Substitutions in a nanobody against a Leucobacter chlorite dismutase family protein

Target sequence: MSDPAFDLAPVSAAPEAQVEPDGPELLFSLFATFRVSSSHPVVLDGRDVPGIVRELEDVARELDDEGVVLRGWYDVSGVRSDADLLVWLQGIAPEDLQWSLRQLRRTALLAPLIRTWGALGIVVDDAGSVVEASTDPLVDTAPRQWLSITTATAHPGTVRAVSGDVTVQVAAAHGVGDADWIVTHEADELAWIVNHLRDAGDGSARLGVLAGRLVDPAEIIEVLQ

Starting nanobody sequence: QVQLQESGGGLVQAGGSLRLSCAASGSISSTWDLTWYRQAPGKQREWVATMTSGGRTEYASSVEGRFTLSRDNAKNTVYLQMNSLKPEDTAVYYCNLDELEEDYWGQGTQVTVSS

The predicted pose of the binder on its target:
């Protein structure tokens, strides 16, 4: 019997499910964007396209079995020049989110893409305290049709909102990447997010913004063409 | 600001060996994965092998036991030793350095395995 990887774990999967965790379970969000490579475009000639999409879906299911929620795929093409597709992952261990992104990138659909941006943060409440993953109301909600992500170097002043026309999540990312804050807005209509942000009237210290429309895995092929 | 340079590709007979190099220059964060991908003409890019900054390695089943990753920290270089090469290993091999906020790609190096 040969072990192809002599390392302790070719898989850095989440630990076996623990029945009695010590301390609060934190909630992390990871975002990554991808663009089509001009030198290595997605080539599906002679390939099993439904099988390629199914591979991606199977990986997402595997991640879920390991405690990592793939909240959504988003079409961000045309909003920024450096991105076509975005994925949003959530979980209680940041190393599991990194592992999850690696598993997704090993699929036939994503392997030819260039990852152009990423962010990782800890979800917080309005007081800036970390939320408990097991009790956070947004964990159990379905993703909405539209997502907007804002990154900033100063606290955005944005109030977390777990219900209503626009849901808002705030994550702290100090020392993780270039941004200190990551704010997501979700809604069934893009106009609701636009109006919400206009009414708030605060865009100070913003590093970047992108918006995307929720798509299912089968739609990803059209986004990448 | 990281730049990657692959080298070591070439033409080899089936059963032969090659060693690919991926040399990195620039400022590299403390947390990263270095991954080799390959792409044959008319096919999607596929994952081959990954090494973390801590030295953990993982291999695709198609190359397991034949390919080995190693590194030389003094040269900021990761090597892919490819043994028992088969015609189906023919591809352009790319190295990728994946950091949290973005990744970097090399230009690729051609490996051709003749039967």
């Amino acid at each position: 019997m040969s072990d192809p990887a002599f390392d302790l774990a070719p898989v850095s999967a989440a630990p076996e499910a623990q029945v009695e965790p010590d301390g609060p379970e934190l909630l992390f969000s990871l975002f990554a964007t991808f663009r089509v490579s001009s030198s290595h475009p997605v080539v599906l000639d002679g390939r099993d396209v439904p099988g390629i999409v199914r591979e991606l879906e199977d990986v997402a299911r595997e991640l879920d079995d390991e405690g990592v929620v793939l909240r959504g795929w988003y079409d961000v093409s045309g909003v920024r020049s450096d991105a076509d597709l975005l994925v949003w992952l959530q979980g209680i261990a940041p190393e599991d989110l990194q592992w999850s992104l690696r598993q997704l990138r090993r699929t036939a659909l994503l392997a030819p893409l260039i990852r152009t941006w990423g962010a990782l943060g800890i979800v917080v409440d309005d007081a800036g305290s970390v939320v408990e993953a097991s009790t956070d109301p947004l964990v159990d909600t379905a993703p909405r049709q539209w997502l907007s992500i804002t990154t900033a170097t100063a606290h955005p002043g944005t109030v977390r909102a777990v219900s209503g026309d626009v849901t808002v999540q705030v994550a702290a990312a100090h020392g993780v990447g270039d941004a200190d804050w990551i704010v997501t807005h979700e809604a069934d209509e893009l106009a609701w997010i636009v109006n919400h942000l206009r009414d708030a009237g605060d865009g100070s210290a913003r590093l970047g913004v992108l918006a995307g429309r929720l798509v299912d895995p089968a739609e990803i092929i059209e986004v990448l063409q | 600001q990281v730049q990657l340079q692959e080298s070591g590709g070439g033409l080899v007979q089936a059963g032969g060996s090659l060693r690919l190099s991926c040399a990195a220059s620039g400022s590299i964060s403390s947390t990263w994965d270095l991954t080799w991908y390959r792409q044959a003409p008319g096919k999607q890019r596929e994952w081959v092998a990954t090494m973390t900054s801590g030295g953990r390695t993982e291999y695709a089943s198609s190359v397991e036991g034949r390919f080995t990753l190693s590194r030389d920290n003094a040269k900021n270089t990761v090597y892919l030793q490819m043994n028992s090469l088969k015609p189906e290993d023919t591809a352009v091999y790319y190295c990728n350095l994946d950091e949290l906020e973005e990744d970097y790609w090399g230009q690729g190096t051609q490996v051709t395995v003749s039967s």

The site is rich in arginine: target Arg102, Arg105 and Arg106 lie on a helix, and Arg115 on a strand. The starting nanobody meets them with acidic side chains from its CDR loops, while its framework rests against target His40, Val43, Ala111 and Pro112. Numbering is sequential along each chain and follows no antibody scheme.

Nothing here is measured; all structures and effects on binding are computed. Each step modifies the parent sequence, meaning the best design so far.

Step 1. Tyr59Phe in CDR2 with Leu100Arg in CDR3 ranks lower than the starting sequence. Binder Tyr59 has no stable contact, whereas Leu100 lies against target Leu120 and Val176. Arginine may suit that nonpolar patch poorly, especially near target Arg115, but the variant cannot be placed reliably and the two effects cannot be separated.

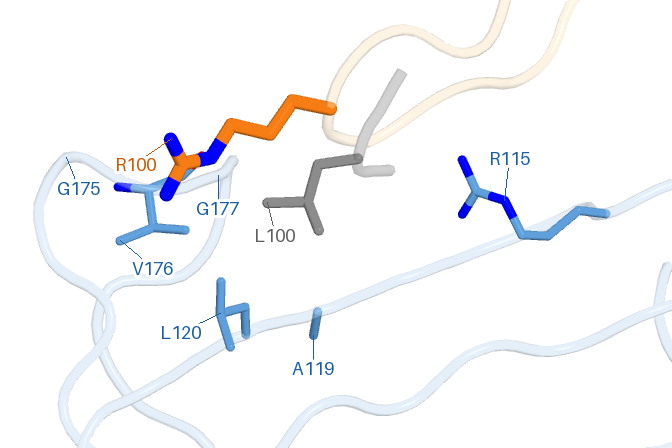
Leu100Arg on the parent pose near target Arg115, Leu120 and Val176, with the old side chain gray, the new one orange and target residues blue. Throughout, dashed lines are the polar contacts of just the one model drawn; the discussion ignores those that don't recur across predictions.

Step 2. Asp33Gly in CDR1 with Tyr59Pro is predicted to bind more weakly. Glycine removes the carboxylate that forms a salt bridge with target Arg102, and proline could distort the CDR2 backbone. No dependable pose emerges to favor either explanation.

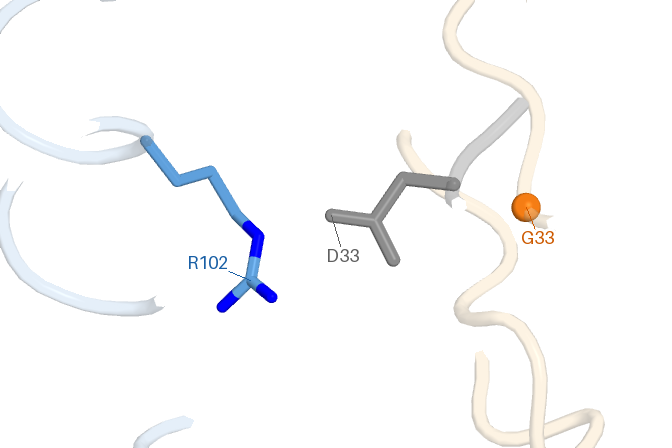
Asp33Gly on the parent pose, beside target Arg102.

Step 3. With Arg56Glu in CDR2 and Leu100Pro, computed binding goes down. Binder Arg56 has no lasting target partner, but the Leu100 backbone hydrogen-bonds to target Arg115. Proline may disturb that geometry and sacrifice leucine's packing, although the variant's placement is uncertain.

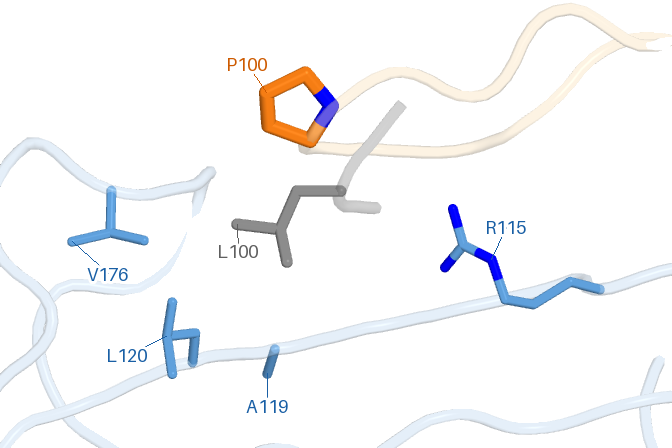
Leu100Pro on the parent pose, near target Arg115, Leu120 and Val176.

Step 4. The predicted effect of Glu99Thr with Asp103Thr, both in CDR3, is negative. Both original residues make backbone hydrogen bonds with target Arg115, and binder Asp103 also forms a salt bridge with target Arg105. Losing that charge pair is a plausible cause, with no trustworthy structure to confirm it.

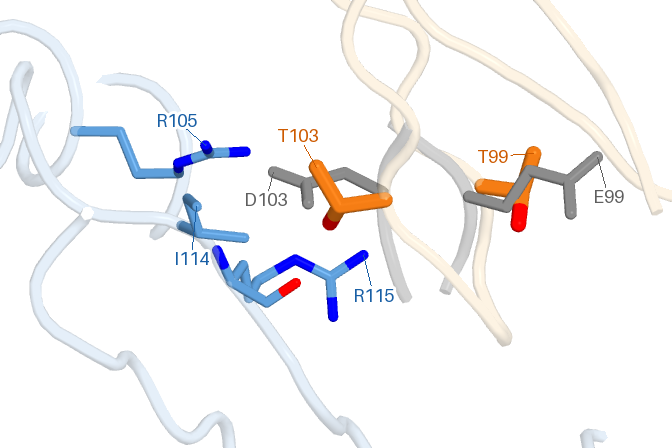
Asp103Thr and Glu99Thr on the parent pose, with target Arg105, Ile114 and Arg115.

Step 5. Glu101Gly, alone in CDR3, comes out behind in the prediction. The glutamate sits near the like charge of target Asp178, but also packs against target Gly177 and Asp178 and pairs its backbone with target Gly118. Glycine leaves the pose unresolved. Lost packing and added flexibility may outweigh any relief from repulsion.

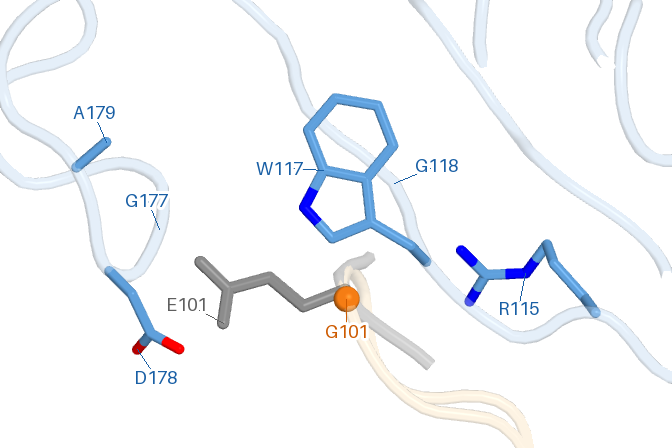
Glu101Gly near target Gly118, Gly177 and Asp178.

Step 6. Glu58Asp in CDR2 with Glu101Ile ranks lower. Binder Glu58 forms a salt bridge with target Arg106, which the shorter aspartate may struggle to reach. The complex is not modelled with confidence, and isoleucine's own effect remains unknown.

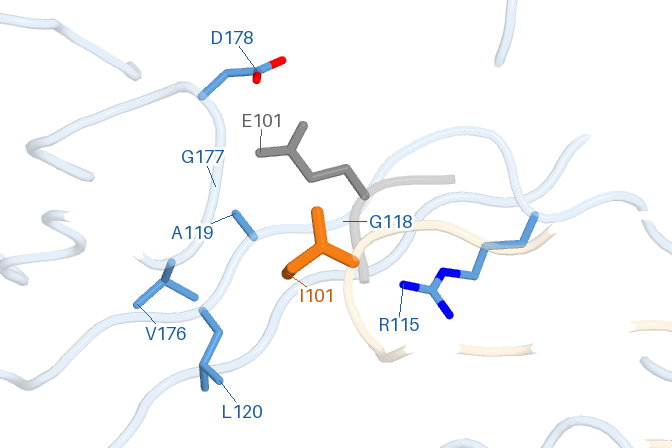
Glu101Ile among target Gly118, Leu120, Val176 and Asp178.

Step 7. For Asp98Tyr with Glu102Asp in CDR3, computed binding goes down. Binder Asp98 pairs with target Arg105 and Arg115, and the Glu102 backbone bonds to the latter. A bulky tyrosine may fit poorly here, or the shorter acid may alter the loop; the pose is too uncertain to tell.

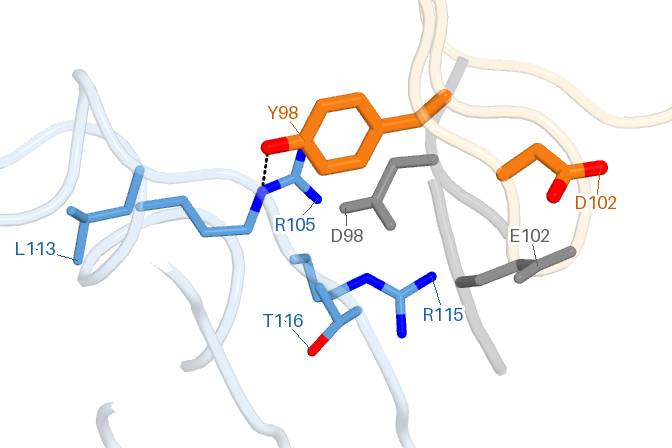
Asp98Tyr and Glu102Asp near target Arg105 and Arg115.

Step 8. Asn96Gln with Glu99Gln in CDR3 is predicted to bind more weakly. Binder Asn96 only grazes target Arg105, and Glu99 engages target Arg115 through its backbone. These contacts do not explain the result, and the variant has no reliable pose.

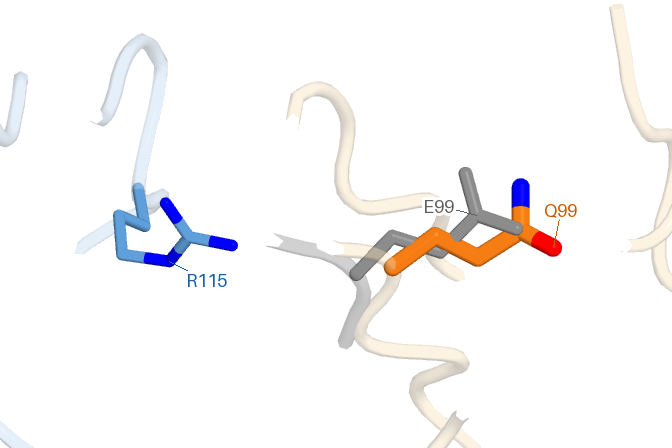
Glu99Gln on the parent pose, beside target Arg115.

Step 9. Thr31Ile in CDR1 ranks far higher and becomes the parent sequence. Threonine only brushes target Gln98, and isoleucine makes no persistent contact. The gain belongs to this substitution, but its contacts do not account for it.

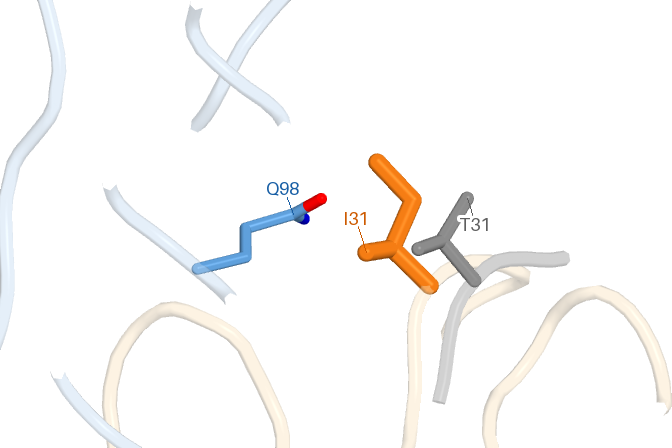
Thr31Ile near target Gln98.

Step 10. Glu99Ser with Glu101Val is predicted to bind more tightly, and both are carried forward. Serine keeps the backbone hydrogen bond to target Arg115. Valine gives up glutamate's hydrogen bonds to the backbone of target Trp117, Gly118 and Asp178, and settles against target Gly118, Ala119, Leu120 and Val176. It plausibly removes repulsion while supplying packing that glycine cannot. If so, the similar isoleucine in step 6 may be masked by Glu58Asp, or be too large. Neither substitution is isolated, however, and the pose shifts: binder Ile31 now meets target Glu95 and Gln98, while binder Tyr37 and Arg45 lose their packing against target Ala111.

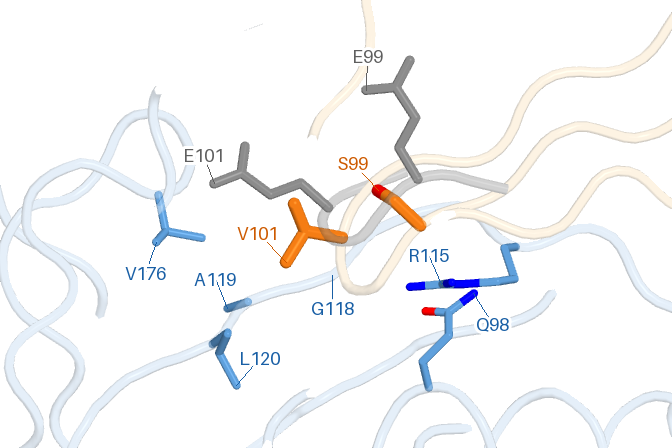
Glu101Val and Glu99Ser, with the old binder laid onto the new pose, near target Arg115, Gly118, Leu120 and Val176.

Step 11. Asn96Asp comes out far behind in the prediction. A marginal contact with target Arg105 becomes a salt bridge, but the nanobody moves. Binder Ile31 leaves target Glu95 and Gln98, and binder Asp33 loses its hydrogen bond to that glutamine. The new charge pair appears to come at the expense of CDR1's fit.

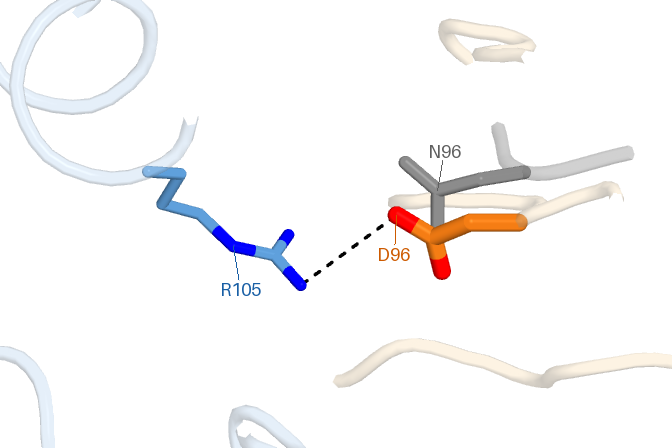
Asn96Asp beside target Arg105.

Step 12. With Ser99Lys and Leu100Ile, computed binding goes down sharply. In the parent sequence, Leu100 now nestles among target Leu30, Pro94, Leu97 and Gln98. Isoleucine, in a shifted pose, reaches target Leu120 but loses Pro94 and Leu97. Lysine loses the backbone bond to target Arg115, and the same CDR1 contacts vanish as in step 11. Charge repulsion from lysine or the different branching of isoleucine could be responsible.

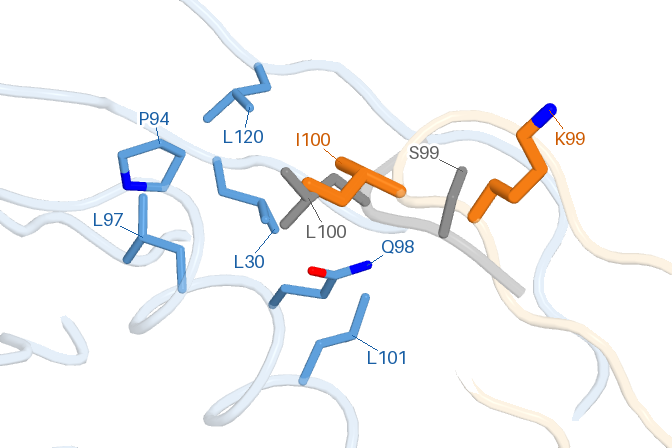
Leu100Ile and Ser99Lys with target Leu30, Pro94, Leu97, Gln98 and Leu120.

Step 13. Ser30Gly in CDR1 with Asp98Ser has a large positive predicted effect, and both join the parent sequence. Binder position 30 goes from no regular contact to a faint touch on target Val11. Binder position 98 trades its salt bridges with target Arg105 and Arg115 for a backbone hydrogen bond to target Gln98. Elsewhere, binder Ala24 gains contact with target Phe6, binder Tyr37 regains target Arg105 and Ala111, and binder Thr50 loses its bond to target Arg106. The smaller residues may let the loops settle better, though neither can be credited alone.

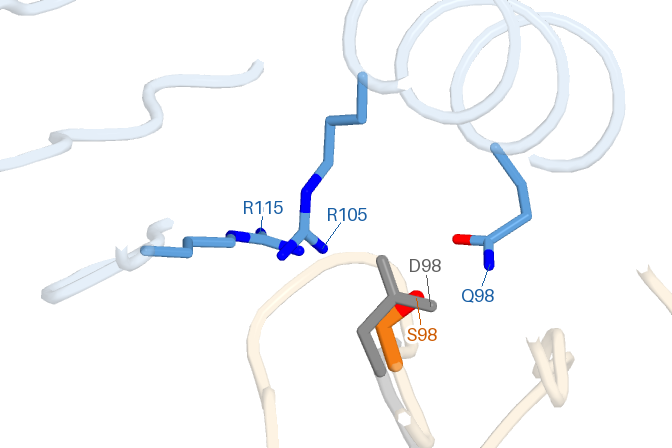
Asp98Ser with target Gln98, Arg105 and Arg115.

Step 14. Gly26Ala in CDR1 leaves computed binding essentially unchanged and is not kept. Glycine's backbone hydrogen bond with target Phe6 disappears, as does packing on that residue by binder Ala24 and Ile28. New contacts may compensate, including binder Thr50 with target Arg106 and binder Thr52 with target Arg102.

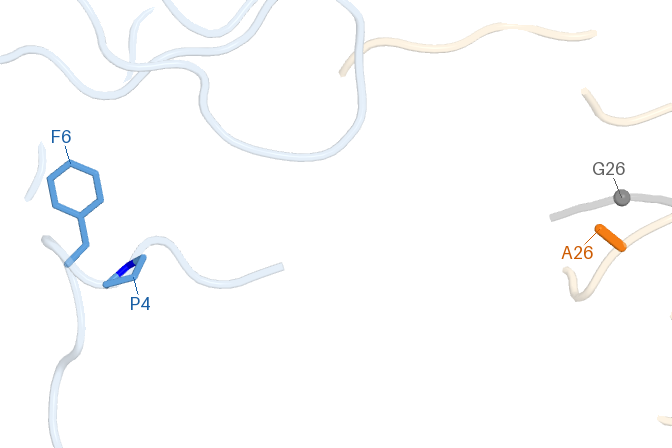
Gly26Ala near target Pro4 and Phe6.

Step 15. Ile28Tyr with Asp33Trp, both in CDR1, ranks far lower. Tyrosine lies against target Phe6, as isoleucine does. Tryptophan contacts target Gln98, Leu101 and Arg102, but lacks aspartate's hydrogen bond to the glutamine and salt bridge to the arginine. Binder Ser98 and Leu100 also lose their backbone bonds to target Gln98. Disruption of this polar network is a likely cause, although the tyrosine may contribute.

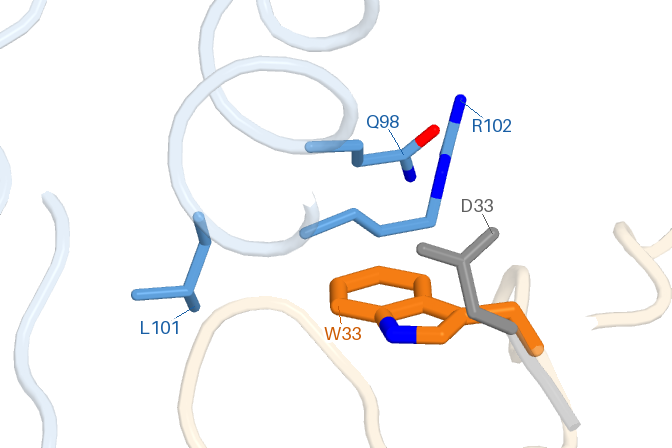
Asp33Trp with target Gln98, Leu101 and Arg102.

The best design is that of step 13. It carries Ser30Gly, Thr31Ile, Asp98Ser, Glu99Ser and Glu101Val, ranks far higher than the start, and has a confidently predicted interface.

Final sequence: QVQLQESGGGLVQAGGSLRLSCAASGSISGIWDLTWYRQAPGKQREWVATMTSGGRTEYASSVEGRFTLSRDNAKNTVYLQMNSLKPEDTAVYYCNLSSLVEDYWGQGTQVTVSS

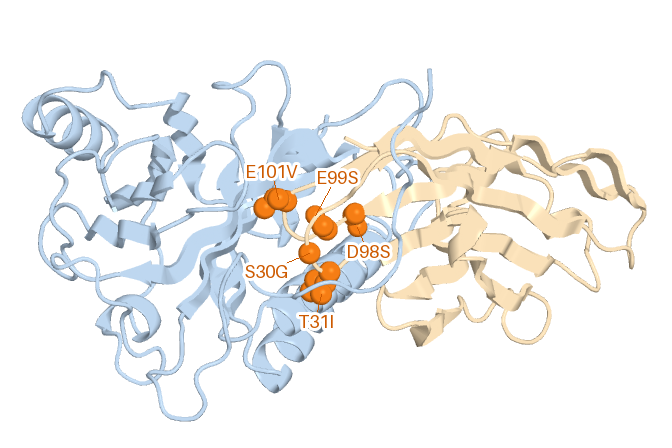
The final complex, with the target pale blue, the binder pale orange and side chains that differ from the start as orange spheres.

Against this target, the predictions favor selectively placed acids: binder Asp33, Glu58 and Asp103 face target Arg102, Arg106 and Arg105, respectively. Every variant replacing one ranks lower, though always alongside another substitution. In CDR3 they favor small, neutral serines at 98 and 99, whose backbones bond to target Gln98 and Arg115, followed by nonpolar Leu100 and Val101 for packing. In CDR1 they favor isoleucine at 31, the only gain traced to a single substitution, and accommodate glycine at 30. Around this core, binder Val2, Ala24, Ile28 and Leu97 gather on target Phe6, while framework Tyr37, Gln44 and Arg45 hold the target surface around His40, Val43 and Ala111.

The predictions disfavor an extra acid at binder position 96 and glycine at 101. With less certainty, because the evidence is paired, they also disfavor bulky aromatics at 33 or 98, lysine at 99, and arginine, proline or isoleucine at 100. Despite the site's many arginines, they favor a close fit around target Gln98 and the nearby nonpolar surface over additional salt bridges.